Scientist: The starting design is a nanobody against a GyrI-like domain-containing protein from Methanocrinis, with both chains numbered sequentially.

Target: MSQYEIKIKNVPALRVASLWGKGLPFAVTVPEAYEELAAWMAKKSIPLPSGSPMGLALYYDDPASVPPEEVRFKVAMPVAAETPE

Nanobody: QVQLVETGGGLVQAGGSLRLSCAASGNIDGILEMGWFRQAPGKQRELVAAITRGGIEFYADSVKGRFTISRDNTKGSVYLQMNSLKPEDTAVYYCAAWVEVAPGLLRAYWGRGTQVTVSS

Modelled complex:
């Protein structure tokens, strides 16, 4: 049995650059949305994080409840706290 | 957390068949989509096929009609039946899963891959 140490901490809010994406399969649409976001960040001279969280997204529709082409999600990358909107 | 293990790769002659399996462990109830990718030496990793929890299937054009993806949601397993194999199908094949790890939060997990070699 593993022993666990549980702590409660205050952590700062994470500032992110984000982009809406749409559609299934996530295997295609999520990486495409991340590539578009990364391209936008590069164009704006916003540094890309190393170890990109490309496997992390927020999805907003149940894939079983909407047409596959309409499933909404958002991809995000962390940015520096001072990054302009 | 989800861990993915691929099996079933190997050497096969052109025109032959193979069946790949991918077993998921951990939070399998959260899996929304599973898929197979492949990467040949010197090429980018590409989608082969994907299947949603509801059974909707997606295929790369290069494999349509030859490959079939299927899923056992109760076991967290995905399978790829590969028929009419061509030397161009030679690659490392990776299993992937898109998993709800918290309400509304989606994360991708990847297996270590299994080699498929199709000889002429």
């Amino acid at each position: 049995m593993s022993q666990y140490e549980i702590k409660i901490k205050n952590v700062p809010a994470l500032r992110v650059a984000s982009l809406w994406g749409k559609g299934l399969p996530f295997a295609v649409t999520v990486p495409e949305a991340y590539e578009e976001l990364a391209a936008w960040m590069a164009k704006k001279s916003i540094p890309l994080p190393s170890g990109s969280p490309m496997g992390l997204a927020l999805y907003y529709d149940d894939p079983a409840s909407v047409p596959p082409e309409e499933v909404r999600f958002k991809v995000a990358m962390p940015v520096a706290a001072e990054t302009p909107e | 957390q989800v861990q993915l293990v691929e099996t079933g790769g190997g050497l096969v002659q052109a025109g032959g068949s193979l069946r790949l399996s991918c077993a998921a462990s951990g939070n399998i109830d959260g899996i929304l989509e599973m898929g197979w990718f492949r990467q040949a030496p010197g090429k980018q990793r590409e989608l082969v096929a994907a299947i949603t929890r509801g059974g909707i299937e997606f295929y790369a054009d290069s494999v349509k009609g030859r490959f079939t993806i299927s899923r056992d949601n109760t076991k967290g397993s995905v399978y790829l039946q590969m028929n009419s194999l061509k030397p161009e199908d030679t690659a490392v094949y990776y299993c992937a899963a898109w998993v709800e790890v918290a309400p509304g939060l989606l994360r991708a997990y990847w297996g270590r891959g299994t080699q498929v070699t199709v000889s002429s």

How does it sit?

Colleague: CDR3 runs along a target strand, with backbone hydrogen bonds from binder G104 to target Y59 and from binder L106 to target A57. Binder L32, E100 and L105 also meet that strand. Binder E33, F37, L47, A50, F58 and W98 gather around the target stretch from L24 to V28, where a loop enters a helix. All structures and binding effects here come from prediction, not from laboratory measurement.

Scientist: Each swap is made in the binder and judged against the parent, the best design so far. Can E100M out-bind it?

Colleague: No, it is predicted to fall short. E100 in CDR3 lies against target Y59 and hydrogen-bonds to it, while the variant has no reliable placement. Methionine offers similar length without the carboxylate, so the polar bond probably matters.

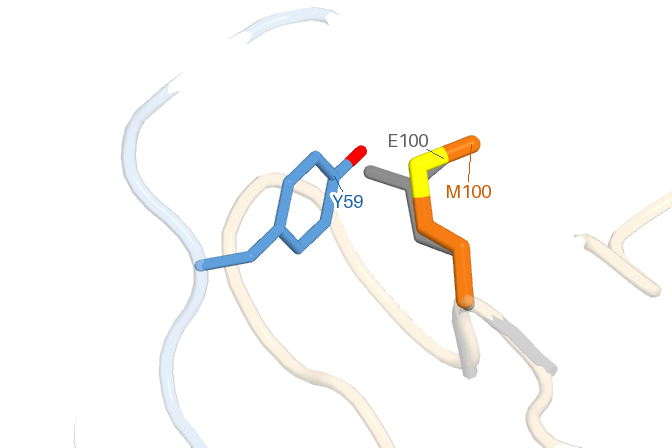
E100M beside target Y59, with the old side chain gray, the new one orange and target residues blue. Throughout, dashed lines are the polar contacts of just the one model drawn; the text goes by what most predictions agree on, which may be fewer bonds.

Scientist: Does G104D bring about stronger binding?

Colleague: No, predicted binding weakens. G104 pairs its backbone with target Y59, and with aspartate the binding mode becomes uncertain. Target D61 and D62 follow closely in the chain, so an added negative charge may be unwelcome.

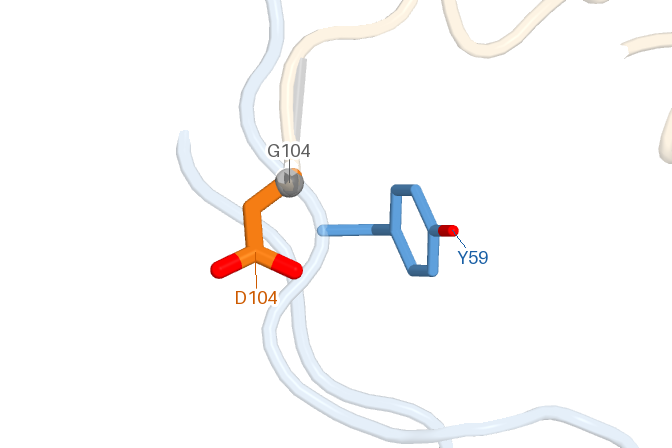
G104D with target Y59.

Scientist: Does W98Y improve the fit at the interface?

Colleague: No, predicted binding is about unchanged. In CDR3, tyrosine keeps the tryptophan's contacts with target F26 and A27 and also reaches V30. A smaller ring seems sufficient for this nonpolar patch, but the parent keeps W98.

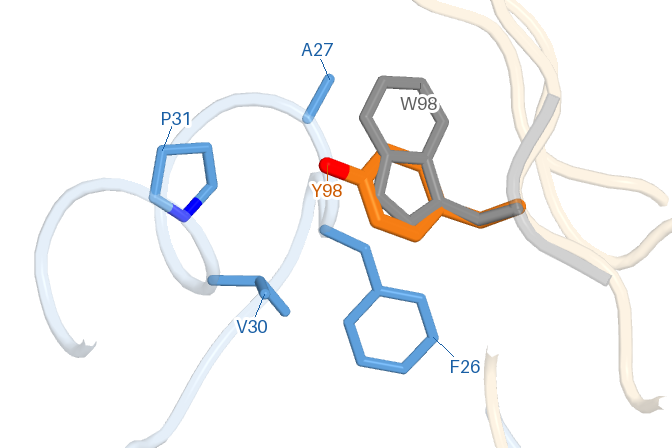
W98Y with target F26, A27, V30 and P31.

Scientist: Can R107N outdo the parent?

Colleague: No, they tie in the prediction. Neither side chain holds a lasting contact with the target from this CDR3 position, so the positive charge appears dispensable.

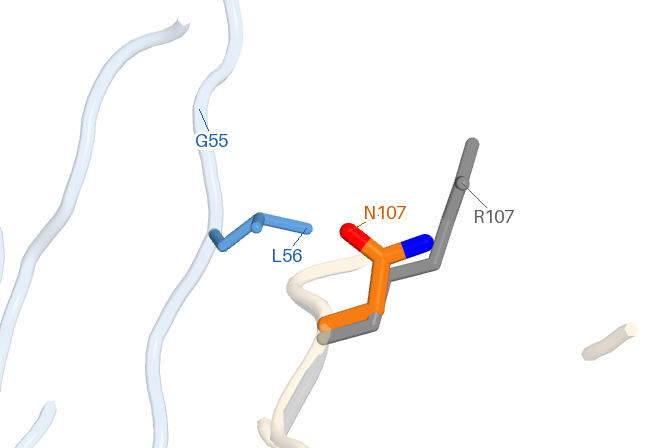
R107N near target G55 and L56.

Scientist: Does L106S give stronger binding?

Colleague: No, modelled binding weakens. L106 rests against target F26, A57 and Y59, linking both parts of the site, and the variant has no dependable pose. Serine could still make the backbone bond to target A57, so the likely loss is the hydrophobic side chain.

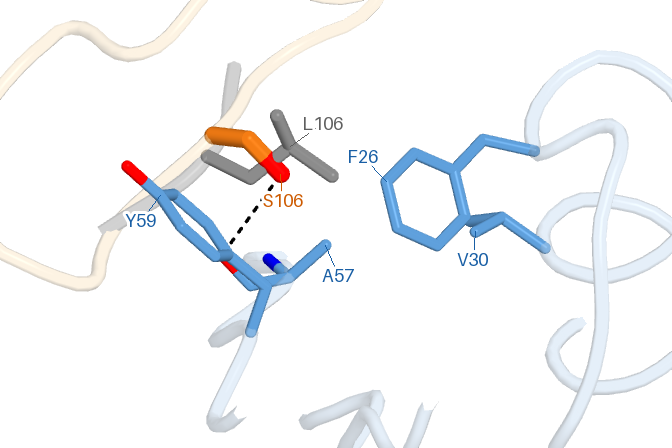
L106S among target F26, V30, A57 and Y59.

Scientist: Do W98M and L105M together improve complementarity?

Colleague: No, binding is predicted to worsen. In the parent, W98 covers target F26 and A27, and L105 touches target L58. The variant cannot be placed with confidence. Flexible methionines may define these surfaces less well, but either swap could be responsible.

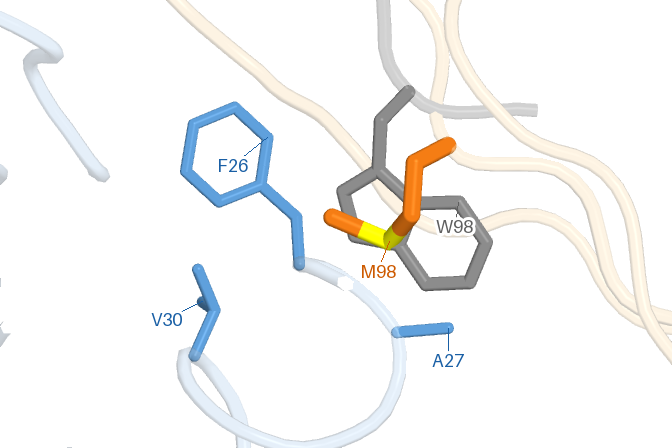
W98M with target F26, A27 and V30.

Scientist: Can W98S with R107I out-bind the parent?

Colleague: No, it is predicted to fall far short, with no convincing pose. Serine probably leaves target F26 and A27 poorly covered. Isoleucine replaces an arginine that has no stable contact, but it may do harm too.

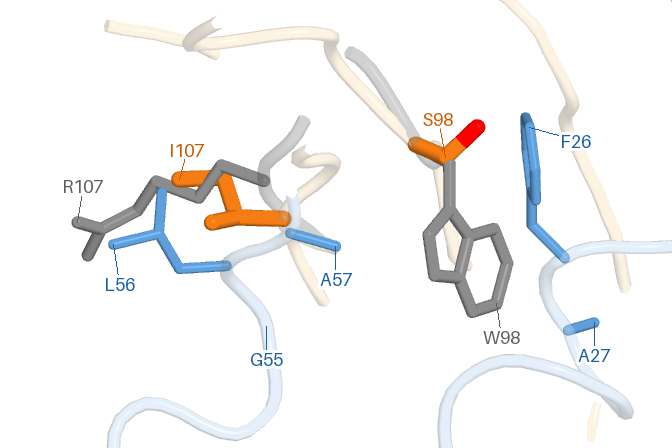
W98S and R107I laid onto the parent's pose, with target F26, A27, G55, L56 and A57.

Scientist: Does E33D bring about tighter binding?

Colleague: No, computed binding weakens, and the pose becomes unreliable. E33 in CDR1 lies against target P25 and F26 and hydrogen-bonds to the backbone of F26 and A27. The first turn of a helix exposes backbone NH groups that suit a carboxylate. Aspartate has the same charge but is one carbon shorter, so it may not reach.

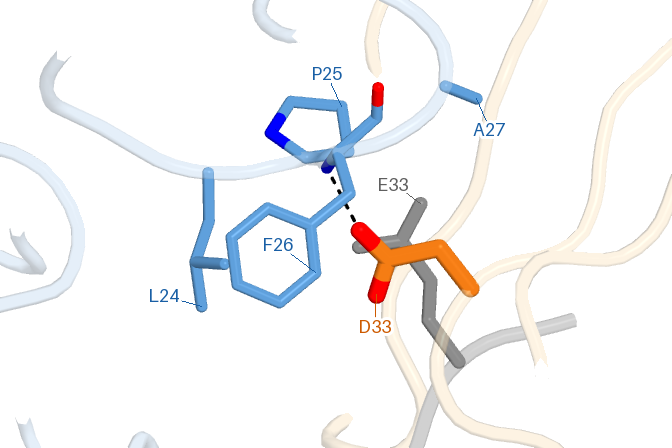
E33D with target L24, P25, F26 and A27.

Scientist: Does R107F make a better interface?

Colleague: No, predicted binding worsens, and the variant finds no clear placement. The arginine has no persistent contact to lose, so the contacts don't explain this. Asparagine is tolerated here, but a bulky nonpolar ring apparently is not.

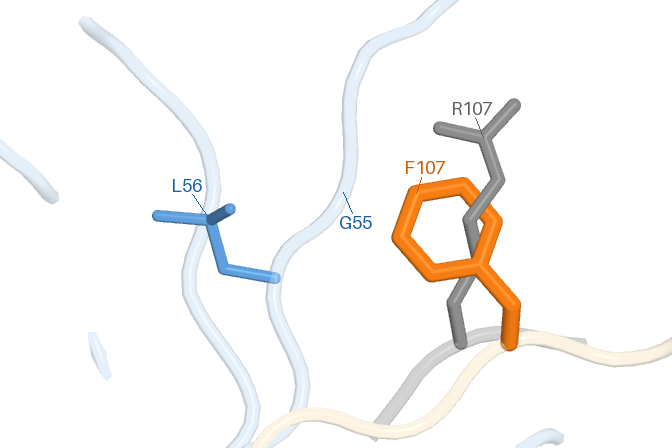
R107F near target G55 and L56.

Scientist: Can L32I with F58N beat the parent?

Colleague: No, it is predicted to fall well short, without a trustworthy pose. L32 in CDR1 touches target Y59, and F58 in CDR2 covers target L24 and P25. Taking an aromatic ring off that nonpolar loop looks costly, though the different branching of isoleucine could contribute.

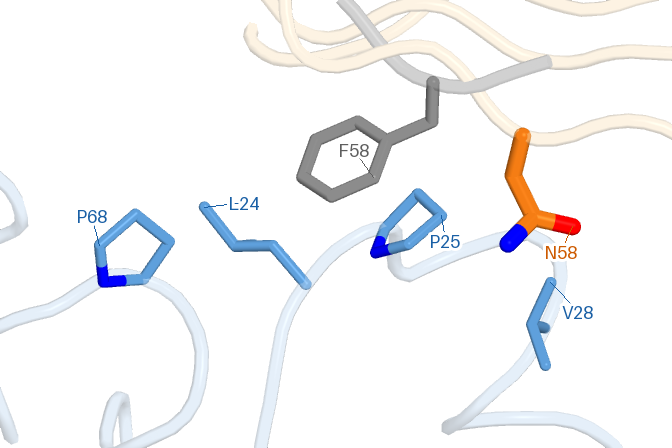
F58N with target L24, P25, V28 and P68.

Scientist: Does L106Y produce stronger binding?

Colleague: No, predicted binding weakens sharply, and the pose is unresolved. The space leucine occupies among target F26, A57 and Y59 may be too confined for a rigid ring with a hydroxyl. Together with the serine result, that suggests a nonpolar side chain of moderate size.

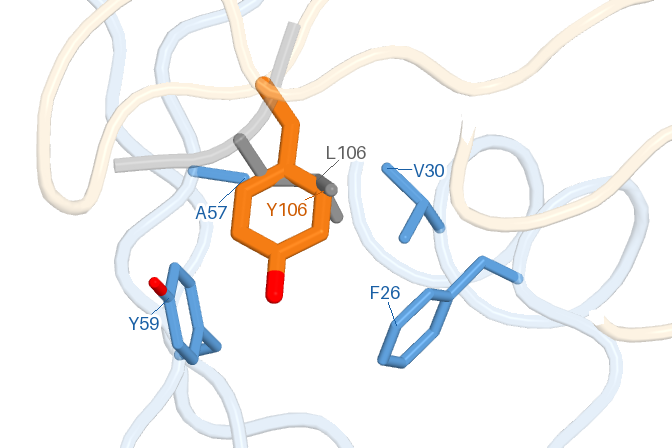
L106Y among target F26, V30, A57 and Y59.

Scientist: Does W98I improve complementarity?

Colleague: No, modelled binding is essentially unchanged. Isoleucine touches target F26 and A27 just as tryptophan does, so nonpolar bulk seems to serve even without a ring. The starting design is still the parent.

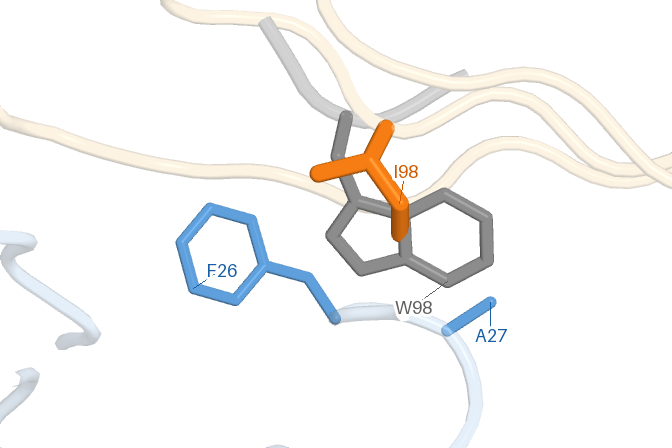
W98I with target F26 and A27.

Scientist: Can G104R out-bind the parent?

Colleague: Yes, it is predicted to. Arginine keeps the backbone pairing with target Y59 and adds side-chain hydrogen bonds to the backbone of target Y59 and Y60. Binder R107 now touches target L56 as well. A long, positive hydrogen-bond donor plausibly suits this spot near target D61 in a way aspartate cannot, although no salt bridge appears. This variant becomes the parent.

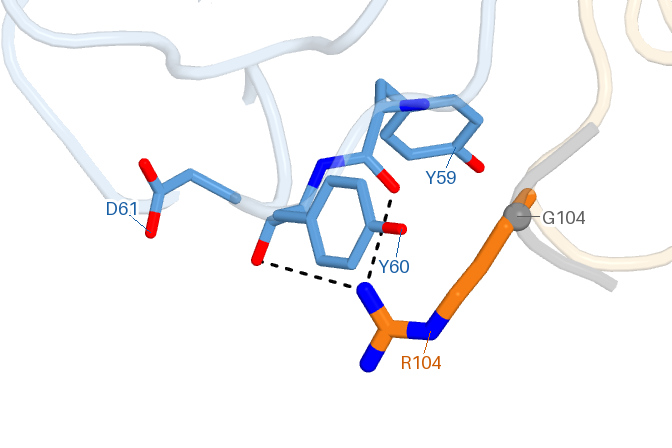
G104R with target Y59, Y60 and D61.

Scientist: With R104 in place, does E100M bring about stronger binding?

Colleague: No, predicted binding weakens greatly. The glutamate's hydrogen bond to target Y59 is given up, and again no reliable pose emerges. The arginine's extra bonds apparently cannot substitute for it.

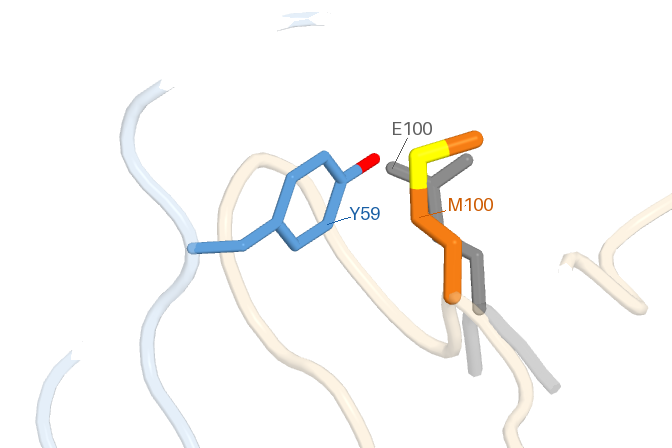
E100M with target Y59.

Scientist: Do W98F and L106K improve the fit?

Colleague: No, computed binding is much worse, and the placement is uncertain. In the parent, W98 meets target F26 and A27, while L106 meets target F26 and Y59. I suspect the lysine, which would put a charge between aromatic rings, especially as position 98 accepts tyrosine and isoleucine. Neither swap appears alone, so that remains an inference.

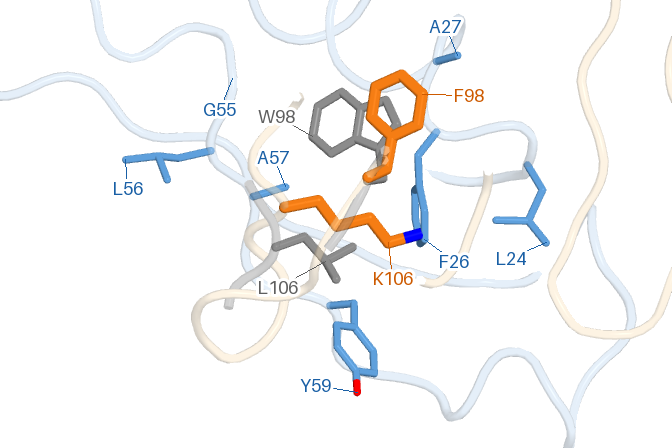
L106K and W98F laid onto the parent's pose, with target L24, F26, A27, G55, L56, A57 and Y59.

Scientist: Can L105F with L106M outdo the parent?

Colleague: Yes, in the prediction it can. F105 stays on target L58. M106 keeps the backbone bond to target A57 and lies against F26, A57 and Y59, where the parent's leucine meets only the two rings. Binder L32 gains target P63, binder T52 gains target L24, and binder W98 trades target A27 for L56. A broader ring and a flexible nonpolar chain may seat the loop better, but I can't divide the credit. Both swaps carry forward.

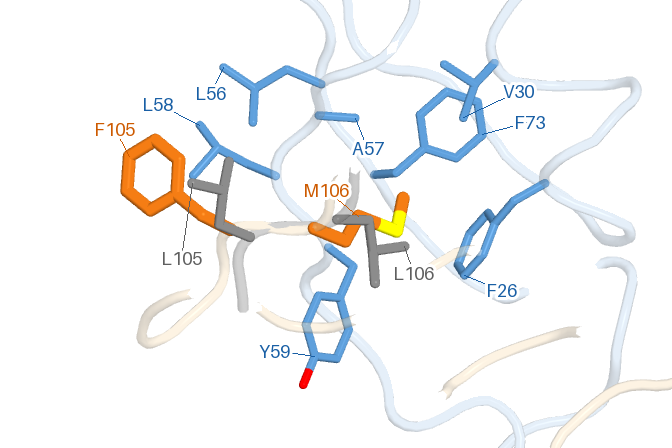
L106M and L105F with target F26, V30, L56, A57, L58, Y59 and F73.

Scientist: Does A102S give stronger binding?

Colleague: No, predicted binding roughly matches the parent's. Neither alanine nor serine engages the target consistently at this CDR3 position, so the hydroxyl has no evident partner. A102 stays.

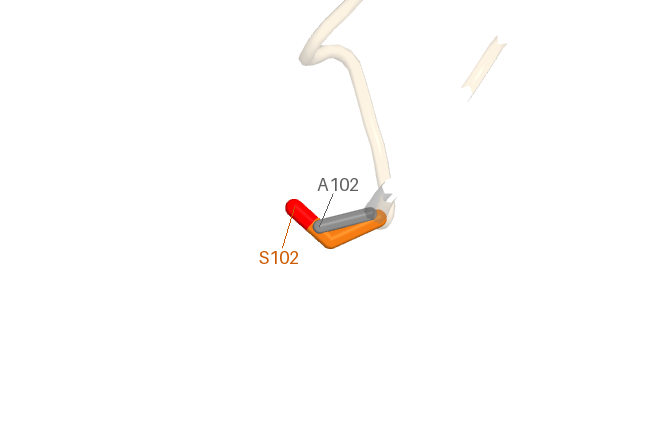
A102S, with no target residue close enough to be drawn.

Scientist: Does A108F improve complementarity?

Colleague: Yes, predicted binding improves. In the current parent, A108 in CDR3 touches target G55 and pairs with its backbone, and phenylalanine does the same. Binder W98 gains target A57, while framework L47 loses target V28. Glycine has no side chain, so it may leave a surface that a ring covers well, though the contacts alone don't establish why. F108 joins the parent.

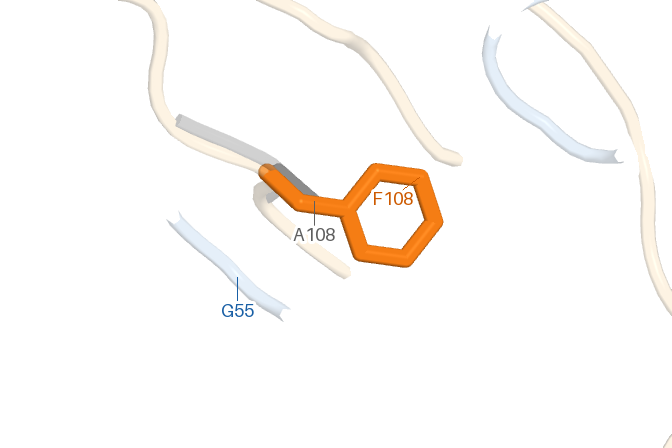
A108F with target G55.

Scientist: Can F108D out-bind that parent?

Colleague: No, it is predicted to fall short. Aspartate keeps neither the packing nor the backbone bond at target G55. Binder W98 regains target A27 but loses V30, G55 and L56. A charge here seems to loosen this end of the strand pairing, which both nonpolar residues maintain. F108 stays.

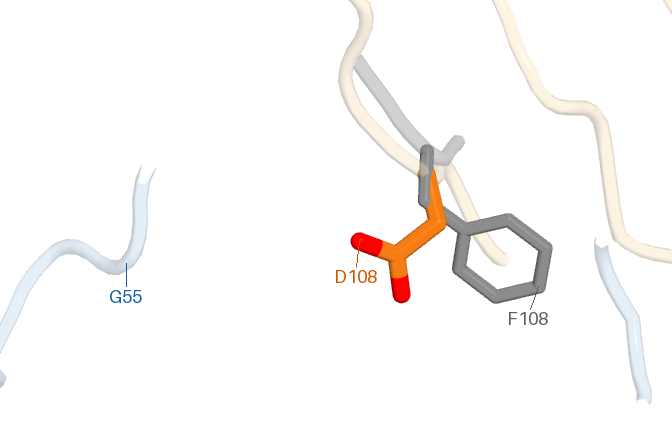
F108D with target G55.

Scientist: Which design comes out best overall?

Colleague: The one carrying G104R, L105F, L106M and A108F, all in CDR3. It is predicted to bind far better than the start, with moderate confidence in the modelled interface.

Final design: QVQLVETGGGLVQAGGSLRLSCAASGNIDGILEMGWFRQAPGKQRELVAAITRGGIEFYADSVKGRFTISRDNTKGSVYLQMNSLKPEDTAVYYCAAWVEVAPRFMRFYWGRGTQVTVSS

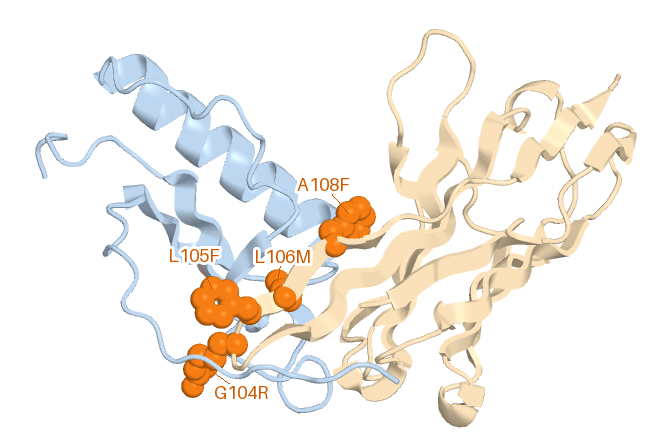
The whole final complex, with the target pale blue, the binder pale orange and side chains that differ from the start as orange spheres.

Scientist: So what does this target want from a binder?

Colleague: The predictions favor a CDR3 that pairs with the target backbone at Y59, A57 and G55, through binder positions 104, 106 and 108. They favor arginine at 104, phenylalanine at 108, and a medium-sized nonpolar chain at 106 against target F26 and Y59. Methionine does best there, though only seen alongside F105 on target L58.

They also favor keeping binder E33 for the backbone of target F26 and A27, and binder E100 for target Y59. Position 98 suits nonpolar bulk, with tryptophan, tyrosine and isoleucine about equal in the starting design. Binder L32 and F58 look worth keeping, though they are only changed together. In the final model, binder R53 also forms a salt bridge with target D62, whose contribution is untested.

The predictions count against aspartate at 33, 104 or 108, methionine at 100, phenylalanine at 107, and serine, tyrosine or probably lysine at 106.